# Side-chain replacements in a minibinder against phage lambda transcriptional activator II

The target is transcriptional activator II from Escherichia phage lambda.

Target sequence: MVRANKRNEALRIESALLNKIAMLGTEKTAEAVGVDKSQISRWKRDWIPKFSMLLAVLEWGVVDDDMARLARQVAAILTNKKRPAATERSEQIQMEF

Starting binder sequence: SQMIRITKDFIRDLKEILRIIDQMKALLRRTIRENPPGSPERKKAERILKELEEIEPNIKEMLEFFQKVLKKYEKAEAEAANQ

Predicted complex (target, then binder):
């Protein structure tokens, strides 16, 4: 249960980051300006899952509450989340991206 | 245009993330300084600091990549507007 929650959070963060990158890689526009799809694939393989898991672990408080707070700030940036009233609107906007 | 806005937002986000990573590294270095060698707290902080130091250059590389992409989008838009 506890380990599944960290993995679920890591996957959520990873998906949000990959979604932001995918929005930038739309086939027609990306090719016109020379975005290399191979580079995006290497990022997906090499470091993005590791970074996403690290953030999830830090959010858990494995070091201390100050580090967990910083990790939550990074995760919020990647998922476009804000305080509760703004969060609902941000999630709708994020789906357009 | 939409692509310029999306790219600018992502660049802004990456810069803020790097700023926060600098804060994380500062806190981890303080933990290392304040704890005896071999203590569990210090060993954990050292491992996490190493992981952040390994990941951070990749984030900087991605930021630089999308900064170049943004310049290309902005040039294309400016040339279209001058027609």
């Amino acid at each position: 249960m506890v380990r599944a929650n960290k993995r679920n959070e890591a996957l959520r963060i990873e998906s949000a980051l990959l979604n932001k990158i995918a929005m930038l890689g739309t086939e027609k526009t990306a090719e016109a300006v020379g975005v290399d799809k191979s580079q995006i694939s290497r990022w997906k393989r090499d470091w993005i899952p590791k970074f996403s898991m690290l953030l999830a672990v830090l959010e858990w408080g494995v070091v201390d509450d100050d580090m967990a707070r910083l990790a939550r700030q990074v995760a919020a940036i990647l998922t476009n989340k804000k305080r509760p009233a703004a969060t609902e609107r941000s999630e709708q906007i994020q789906m357009e991206f | 245009s939409q692509m310029i806005r999306i790219t600018k937002d992502f660049i802004r986000d990456l810069k803020e993330i790097l700023r926060i990573i600098d804060q994380m590294k500062a806190l981890l270095r303080r933990t290392i300084r304040e704890n005896p060698p071999g203590s569990p707290e210090r060993k954990k902080a050292e491992r996490i600091l190493k992981e952040l130091e390994e990941i951070e250059p990749n984030i900087k590389e991605m930021l630089e990549f999308f900064q170049k992409v943004l310049k290309k989008y902005e040039k294309a838009e400016a040339e279209a507007a001058n027609q």

All structures and outcomes here are computed predictions, and none has been tested by experiment.

## Leu52 to Trp and Met62 to Tyr

The first mutant carries Leu52 to Trp and Met62 to Tyr in the binder's second helix, and it ranks about level with the start. Leu52 touches only the target's Leu54, whereas tryptophan also reaches Phe51, Leu55 and Leu58. Tyr62 keeps methionine's contacts with target Ile21, Trp43 and Trp47 and hydrogen bonds to the backbone of Leu17. However, binder Phe10 loses target Leu17, Ile21 and Leu24, which may cancel these gains. The start remains the running best.

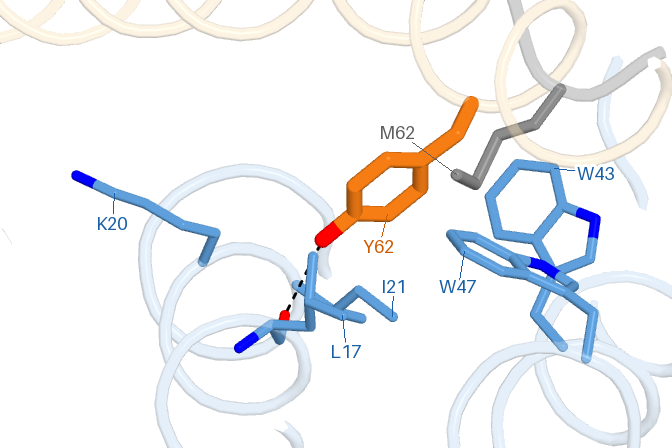
Met62 to Tyr, with the old side chain gray, the new one orange, and target residues including Leu17, Trp43 and Trp47 blue. The close-ups each come from a single predicted structure, whose polar contacts are dashed; the description keeps to bonds found in a majority of the models.

## Ile20 to Leu

Changing Ile20 to Leu in the binder's first helix leaves predicted affinity about the same. Isoleucine lies against target Leu70, Gln73 and Val74. Leucine, which branches one carbon farther out, keeps only the last two, apparently at little cost. The replacement is not kept.

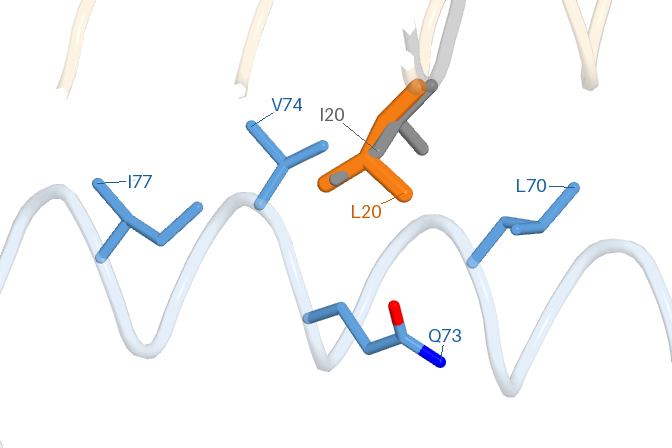
Ile20 to Leu beside target Leu70, Gln73, Val74 and Ile77.

## Ile20 to Gln and Met24 to Leu

With Ile20 to Gln and Met24 to Leu, a helical turn apart, the mutant ranks lower and is set aside. Gln20 gains a hydrogen bond to target Gln73 but gives up Leu70, while binder Leu24 trades target Ala71 for Leu58. Binder Lys44 also loses its hydrogen bond to the backbone of target Val62. The new polar contact may not repay the altered packing, though neither replacement can be blamed alone.

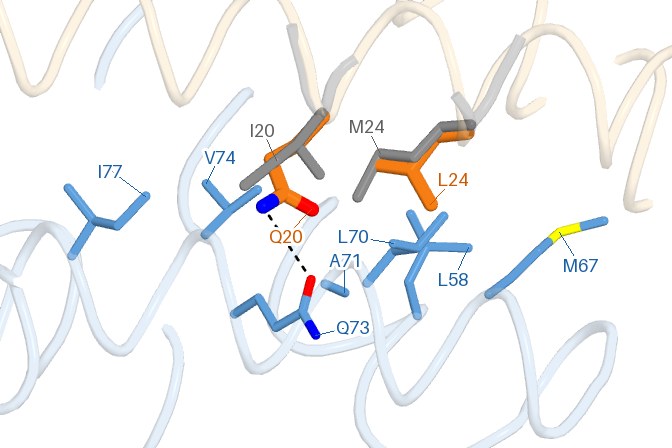
Ile20 to Gln and Met24 to Leu near target Leu58, Met67, Leu70, Ala71 and Gln73.

## Phe66 to Tyr and Val69 to Leu

Phe66 to Tyr and Val69 to Leu, in the second helix, together raise predicted affinity slightly. Tyr66 preserves the ring's contacts with target Leu24 and Trp43. Val69 rests on target Val35, whereas the longer leucine lightly brushes Leu24, Thr29, Val33 and Val35. Wider coverage of this largely nonpolar patch may help, but the two effects cannot be separated. Both replacements enter the running best.

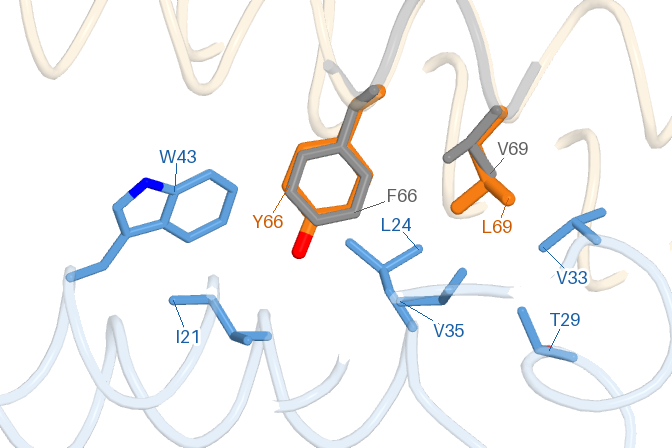
Phe66 to Tyr and Val69 to Leu with target Leu24, Thr29, Val33, Val35 and Trp43.

## Ile20 to Leu in the Tyr66 and Leu69 background

Applied to the new running best, Ile20 to Leu makes no clear difference to the ranking. Leucine again retains target Gln73 and Val74 while losing Leu70, suggesting that this position does not need that contact. Isoleucine stays.

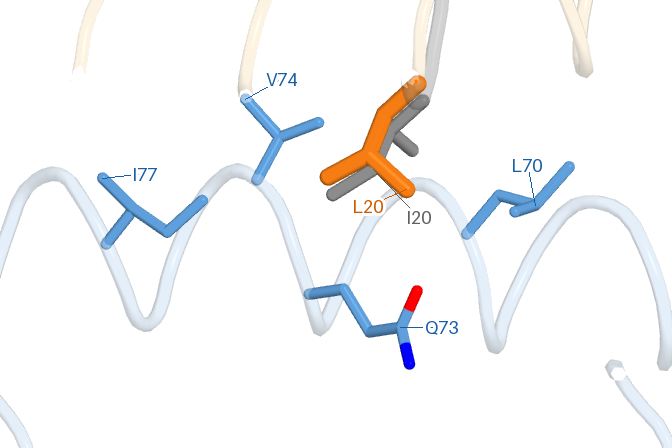
Ile20 to Leu facing target Leu70, Gln73, Val74 and Ile77.

## Met3 to Ile and Met24 to Ile

The first-helix pair Met3 to Ile and Met24 to Ile ranks alongside the running best and is not adopted. Binder position 3 shifts from target Leu24 to Glu27 and Thr29. At position 24, the shorter isoleucine holds target Met67 and Leu70 but no longer reaches Ala71. Either that loss is cheap or changes near the binder's amino terminus offset it.

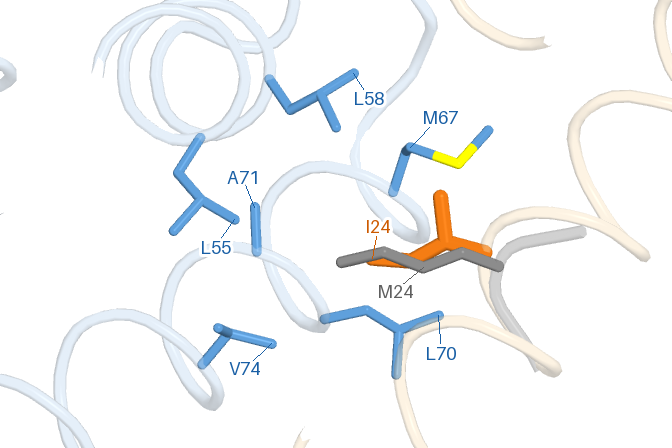
Met24 to Ile among target residues including Met67, Leu70 and Ala71.

## Ile20 to Leu and Asn58 to Gly

Predicted affinity holds roughly steady when Ile20 to Leu is combined with Asn58 to Gly. Leu20 gives up target Leu70 as before. In the second helix, Asn58 leans on target Trp47, while glycine, lacking a side chain, only grazes Trp43 and Trp47. The asparagine side chain therefore seems to contribute little. The running best is unchanged.

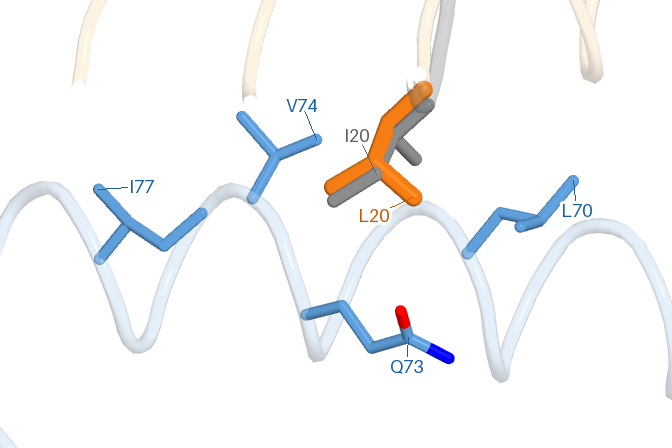
Ile20 to Leu with target Leu70, Gln73, Val74 and Ile77.

## Phe65 to Met

The single replacement Phe65 to Met ranks higher and gives a new running best. At this second-helix position, phenylalanine meets target Val35, Gln39 and Trp43. Methionine keeps Val35 and Trp43 and exchanges Gln39 for Thr26 and Ile40. Its flexible, nonpolar chain plausibly reaches parts of the surface that the rigid ring misses in this background. Nearby, binder Lys68 gains contact with target Val33.

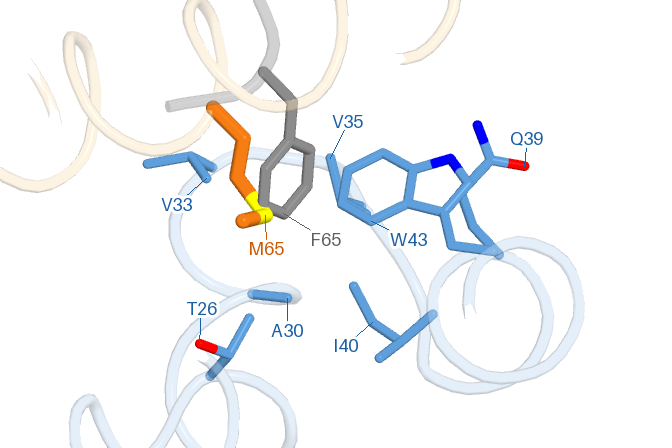
Phe65 to Met with target Thr26, Val35, Gln39, Ile40 and Trp43.

## Ile20 to Leu, Asn58 to Gly and Leu69 to Ala

When Ile20 to Leu and Asn58 to Gly are joined by Leu69 to Ala, predicted affinity falls. Leu20 again lacks target Leu70, and Gly58 replaces side-chain packing against target Trp47 with a backbone hydrogen bond. Leu69 spans target Thr29 and Val33, but alanine reaches only Val33.

The first two replacements are neutral together in the earlier background, so suspicion falls on the lost nonpolar bulk at position 69, although alanine is not tested alone. None of the three is carried forward.

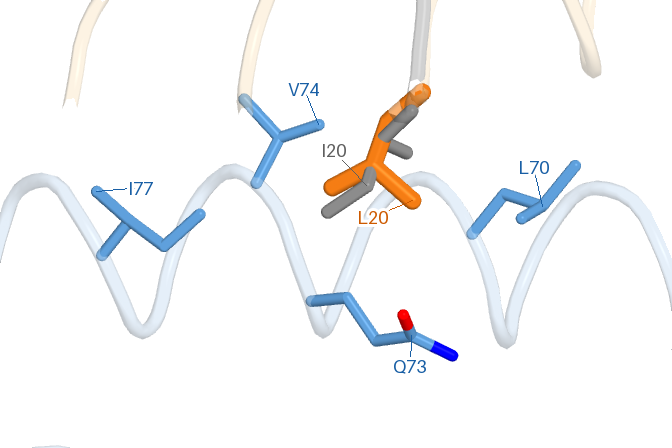
Ile20 to Leu alongside target Leu70, Gln73, Val74 and Ile77.

## Met24 to Leu

On its own, Met24 to Leu probably ranks lower, and methionine stays. Leucine retains target Met67 and Leu70 but loses Ala71. An unbranched chain may fit this site more easily. Yet the mutant containing Ile24 loses the same contact without a penalty, so Ala71 alone does not explain the result.

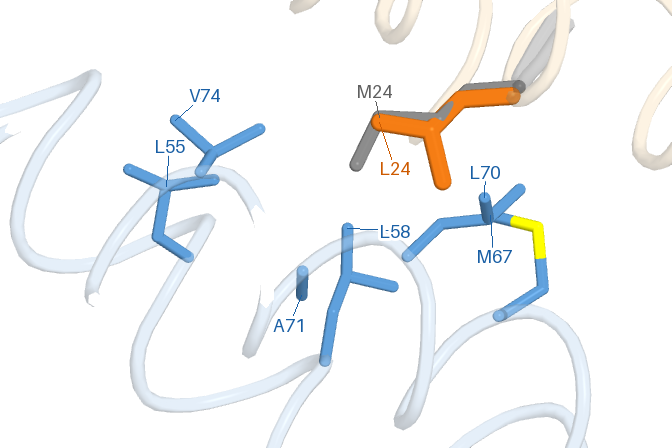
Met24 to Leu near target Leu58, Met67, Leu70 and Ala71.

## Ile48 to Ala, Met65 to Phe and Lys72 to Val

This mutant combines Ile48 to Ala, Met65 to Phe and Lys72 to Val along the binder's second helix, and it ranks slightly higher. Ala48 exchanges isoleucine's packing against target Leu54 and Leu58 for faint contact with Leu58 and Val63. Lys72 lies along target Ala32 and Val33, while valine only skims Ala32.

The restored Phe65 now covers all of methionine's target partners, Thr26, Val35, Ile40 and Trp43, and adds Ala30 and Val33. Binder Tyr73 also gains a hydrogen bond to the backbone of target Leu24. The ring's fit appears to depend on its surroundings, but no single replacement can take the credit. All three pass into the running best.

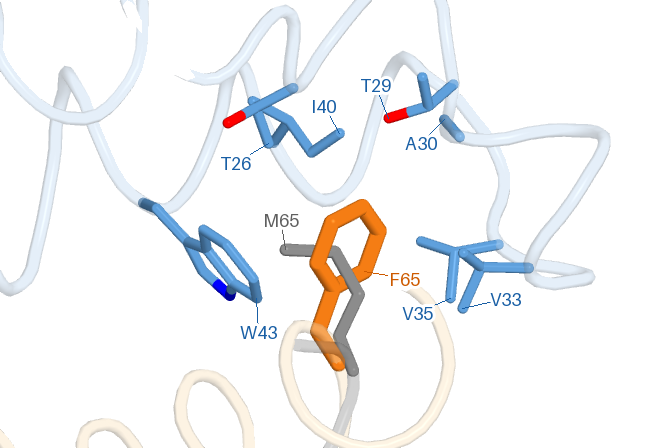
Met65 to Phe with target Thr26, Ala30, Val33, Val35, Ile40 and Trp43.

## Tyr73 to Lys

Tyr73 to Lys, late in the second helix, leaves the ranking essentially unchanged. Tyrosine's hydrogen bond to the backbone of target Leu24 disappears, and lysine finds no lasting partner. That bond may be worth little, or a new salt bridge between binder Asp9 and target Arg83 may compensate. Tyrosine is retained.

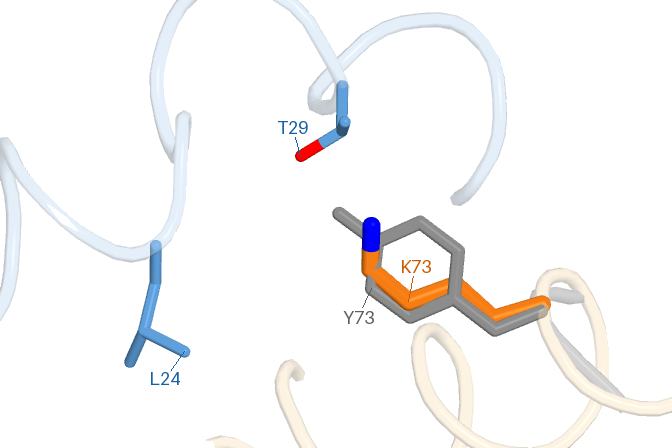
Tyr73 to Lys near target Leu24 and Thr29.

## Phe10 to Leu, Ala48 to Ile and Tyr73 to Lys

Together, Phe10 to Leu, Ala48 to Ile and Tyr73 to Lys have little effect on predicted affinity. In the first helix, Phe10 sits against target Leu17, Lys20 and Leu24, whereas the smaller leucine makes only glancing contact with the last two. Lys73 again lacks a stable partner. In return, binder Ile48 settles against target Leu58, and binder Lys44 recovers its hydrogen bond to the backbone of target Val62. Gains and losses may balance, and the running best stands.

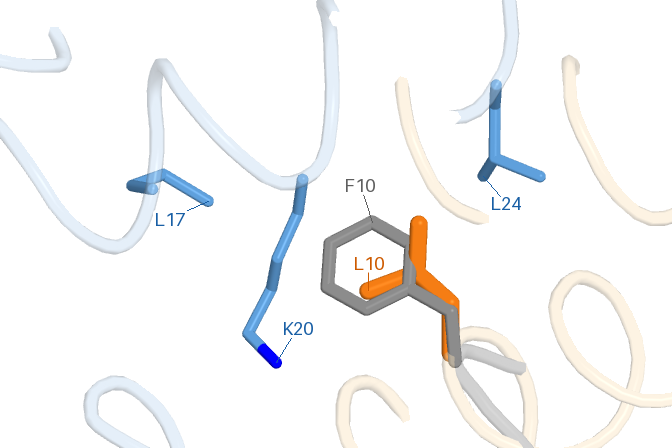
Phe10 to Leu beside target Leu17, Lys20 and Leu24.

## Ile20 to Thr

The Ile20 to Thr mutant ranks about even with the running best and is not adopted. Threonine, branched at the same carbon as isoleucine, keeps the contacts with target Leu70 and Val74. Its similar shape may explain why a smaller, more polar residue is tolerated.

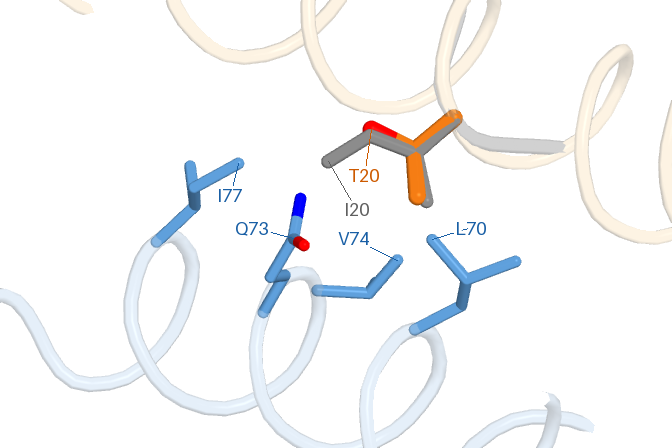
Ile20 to Thr facing target Leu70, Gln73, Val74 and Ile77.

## Ile6 to Trp, Met24 to Tyr and Asn58 to Tyr

With Ile6 to Trp, Met24 to Tyr and Asn58 to Tyr, spread over both helices, predicted affinity falls sharply. Binder position 6 moves from target Leu24 to Met23. Tyr24 keeps target Met67, Leu70 and Ala71, adding Leu58 and a hydrogen bond to the Met67 backbone. Tyr58 touches target Trp47, as asparagine does. Elsewhere, binder Phe10 loses target Leu17, and binder Phe65 loses target Ile40.

Three bulky rings may disturb how the helices sit, but the contacts neither account for so large a fall nor single out a culprit. The mutant is discarded.

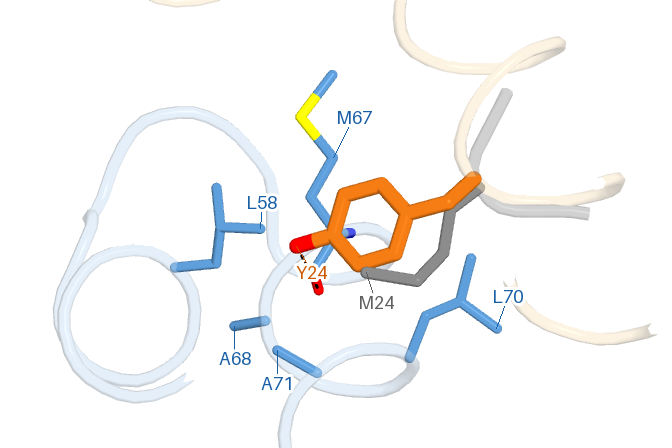
Met24 to Tyr among target Leu58, Met67, Ala68, Leu70 and Ala71.

## The overall best design

The best design carries Ile48 to Ala, Phe66 to Tyr, Val69 to Leu and Lys72 to Val, with position 65 back at its original phenylalanine. It ranks far higher than the start, and its interface is predicted with confidence.

Final binder sequence: SQMIRITKDFIRDLKEILRIIDQMKALLRRTIRENPPGSPERKKAERALKELEEIEPNIKEMLEFYQKLLKVYEKAEAEAANQ

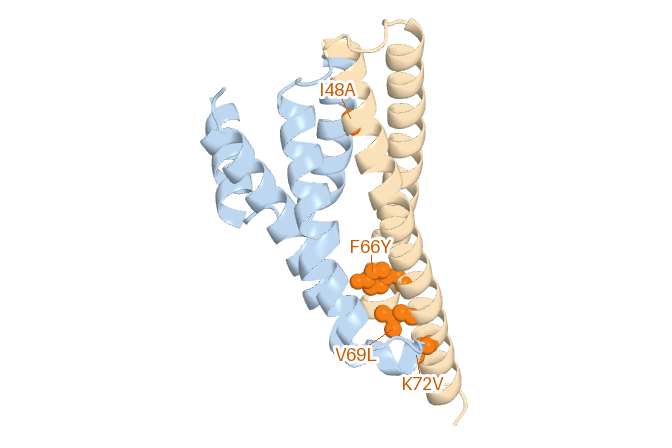
The final complex, with the target pale blue, the binder pale orange, and side chains that differ from the start as orange spheres.

## What the predictions favor

The predictions favor two helices presenting a mostly nonpolar face. On the binder's first helix, Phe10 covers target Leu17, Lys20 and Leu24, Ile17 meets target Val74, Ile77 and Leu78, and Met24 fits against target Met67, Leu70 and Ala71. On the second, Ile55, Ile59 and Met62 together cover the target's aromatic Trp43, Trp47 and Phe51. Binder positions 17, 55 and 59 are never varied, so their importance is inferred from contacts alone.

Every improvement includes a replacement within binder positions 65 to 69. Position 65 suits a large nonpolar side chain, methionine or phenylalanine depending on the background. In the final model, Tyr66 touches target Leu24 and hydrogen bonds to Thr26, while Leu69 spans target Thr29 and Val33. Binder position 20 is permissive, accepting isoleucine, leucine or threonine, and methionine is the safest choice at position 24.

The predictions argue against loading positions 6, 24 and 58 with aromatic rings together and, more tentatively, against leucine at 24 or alanine at 69. Extra contacts or hydrogen bonds at one position do not reliably raise predicted affinity, especially when packing is lost elsewhere.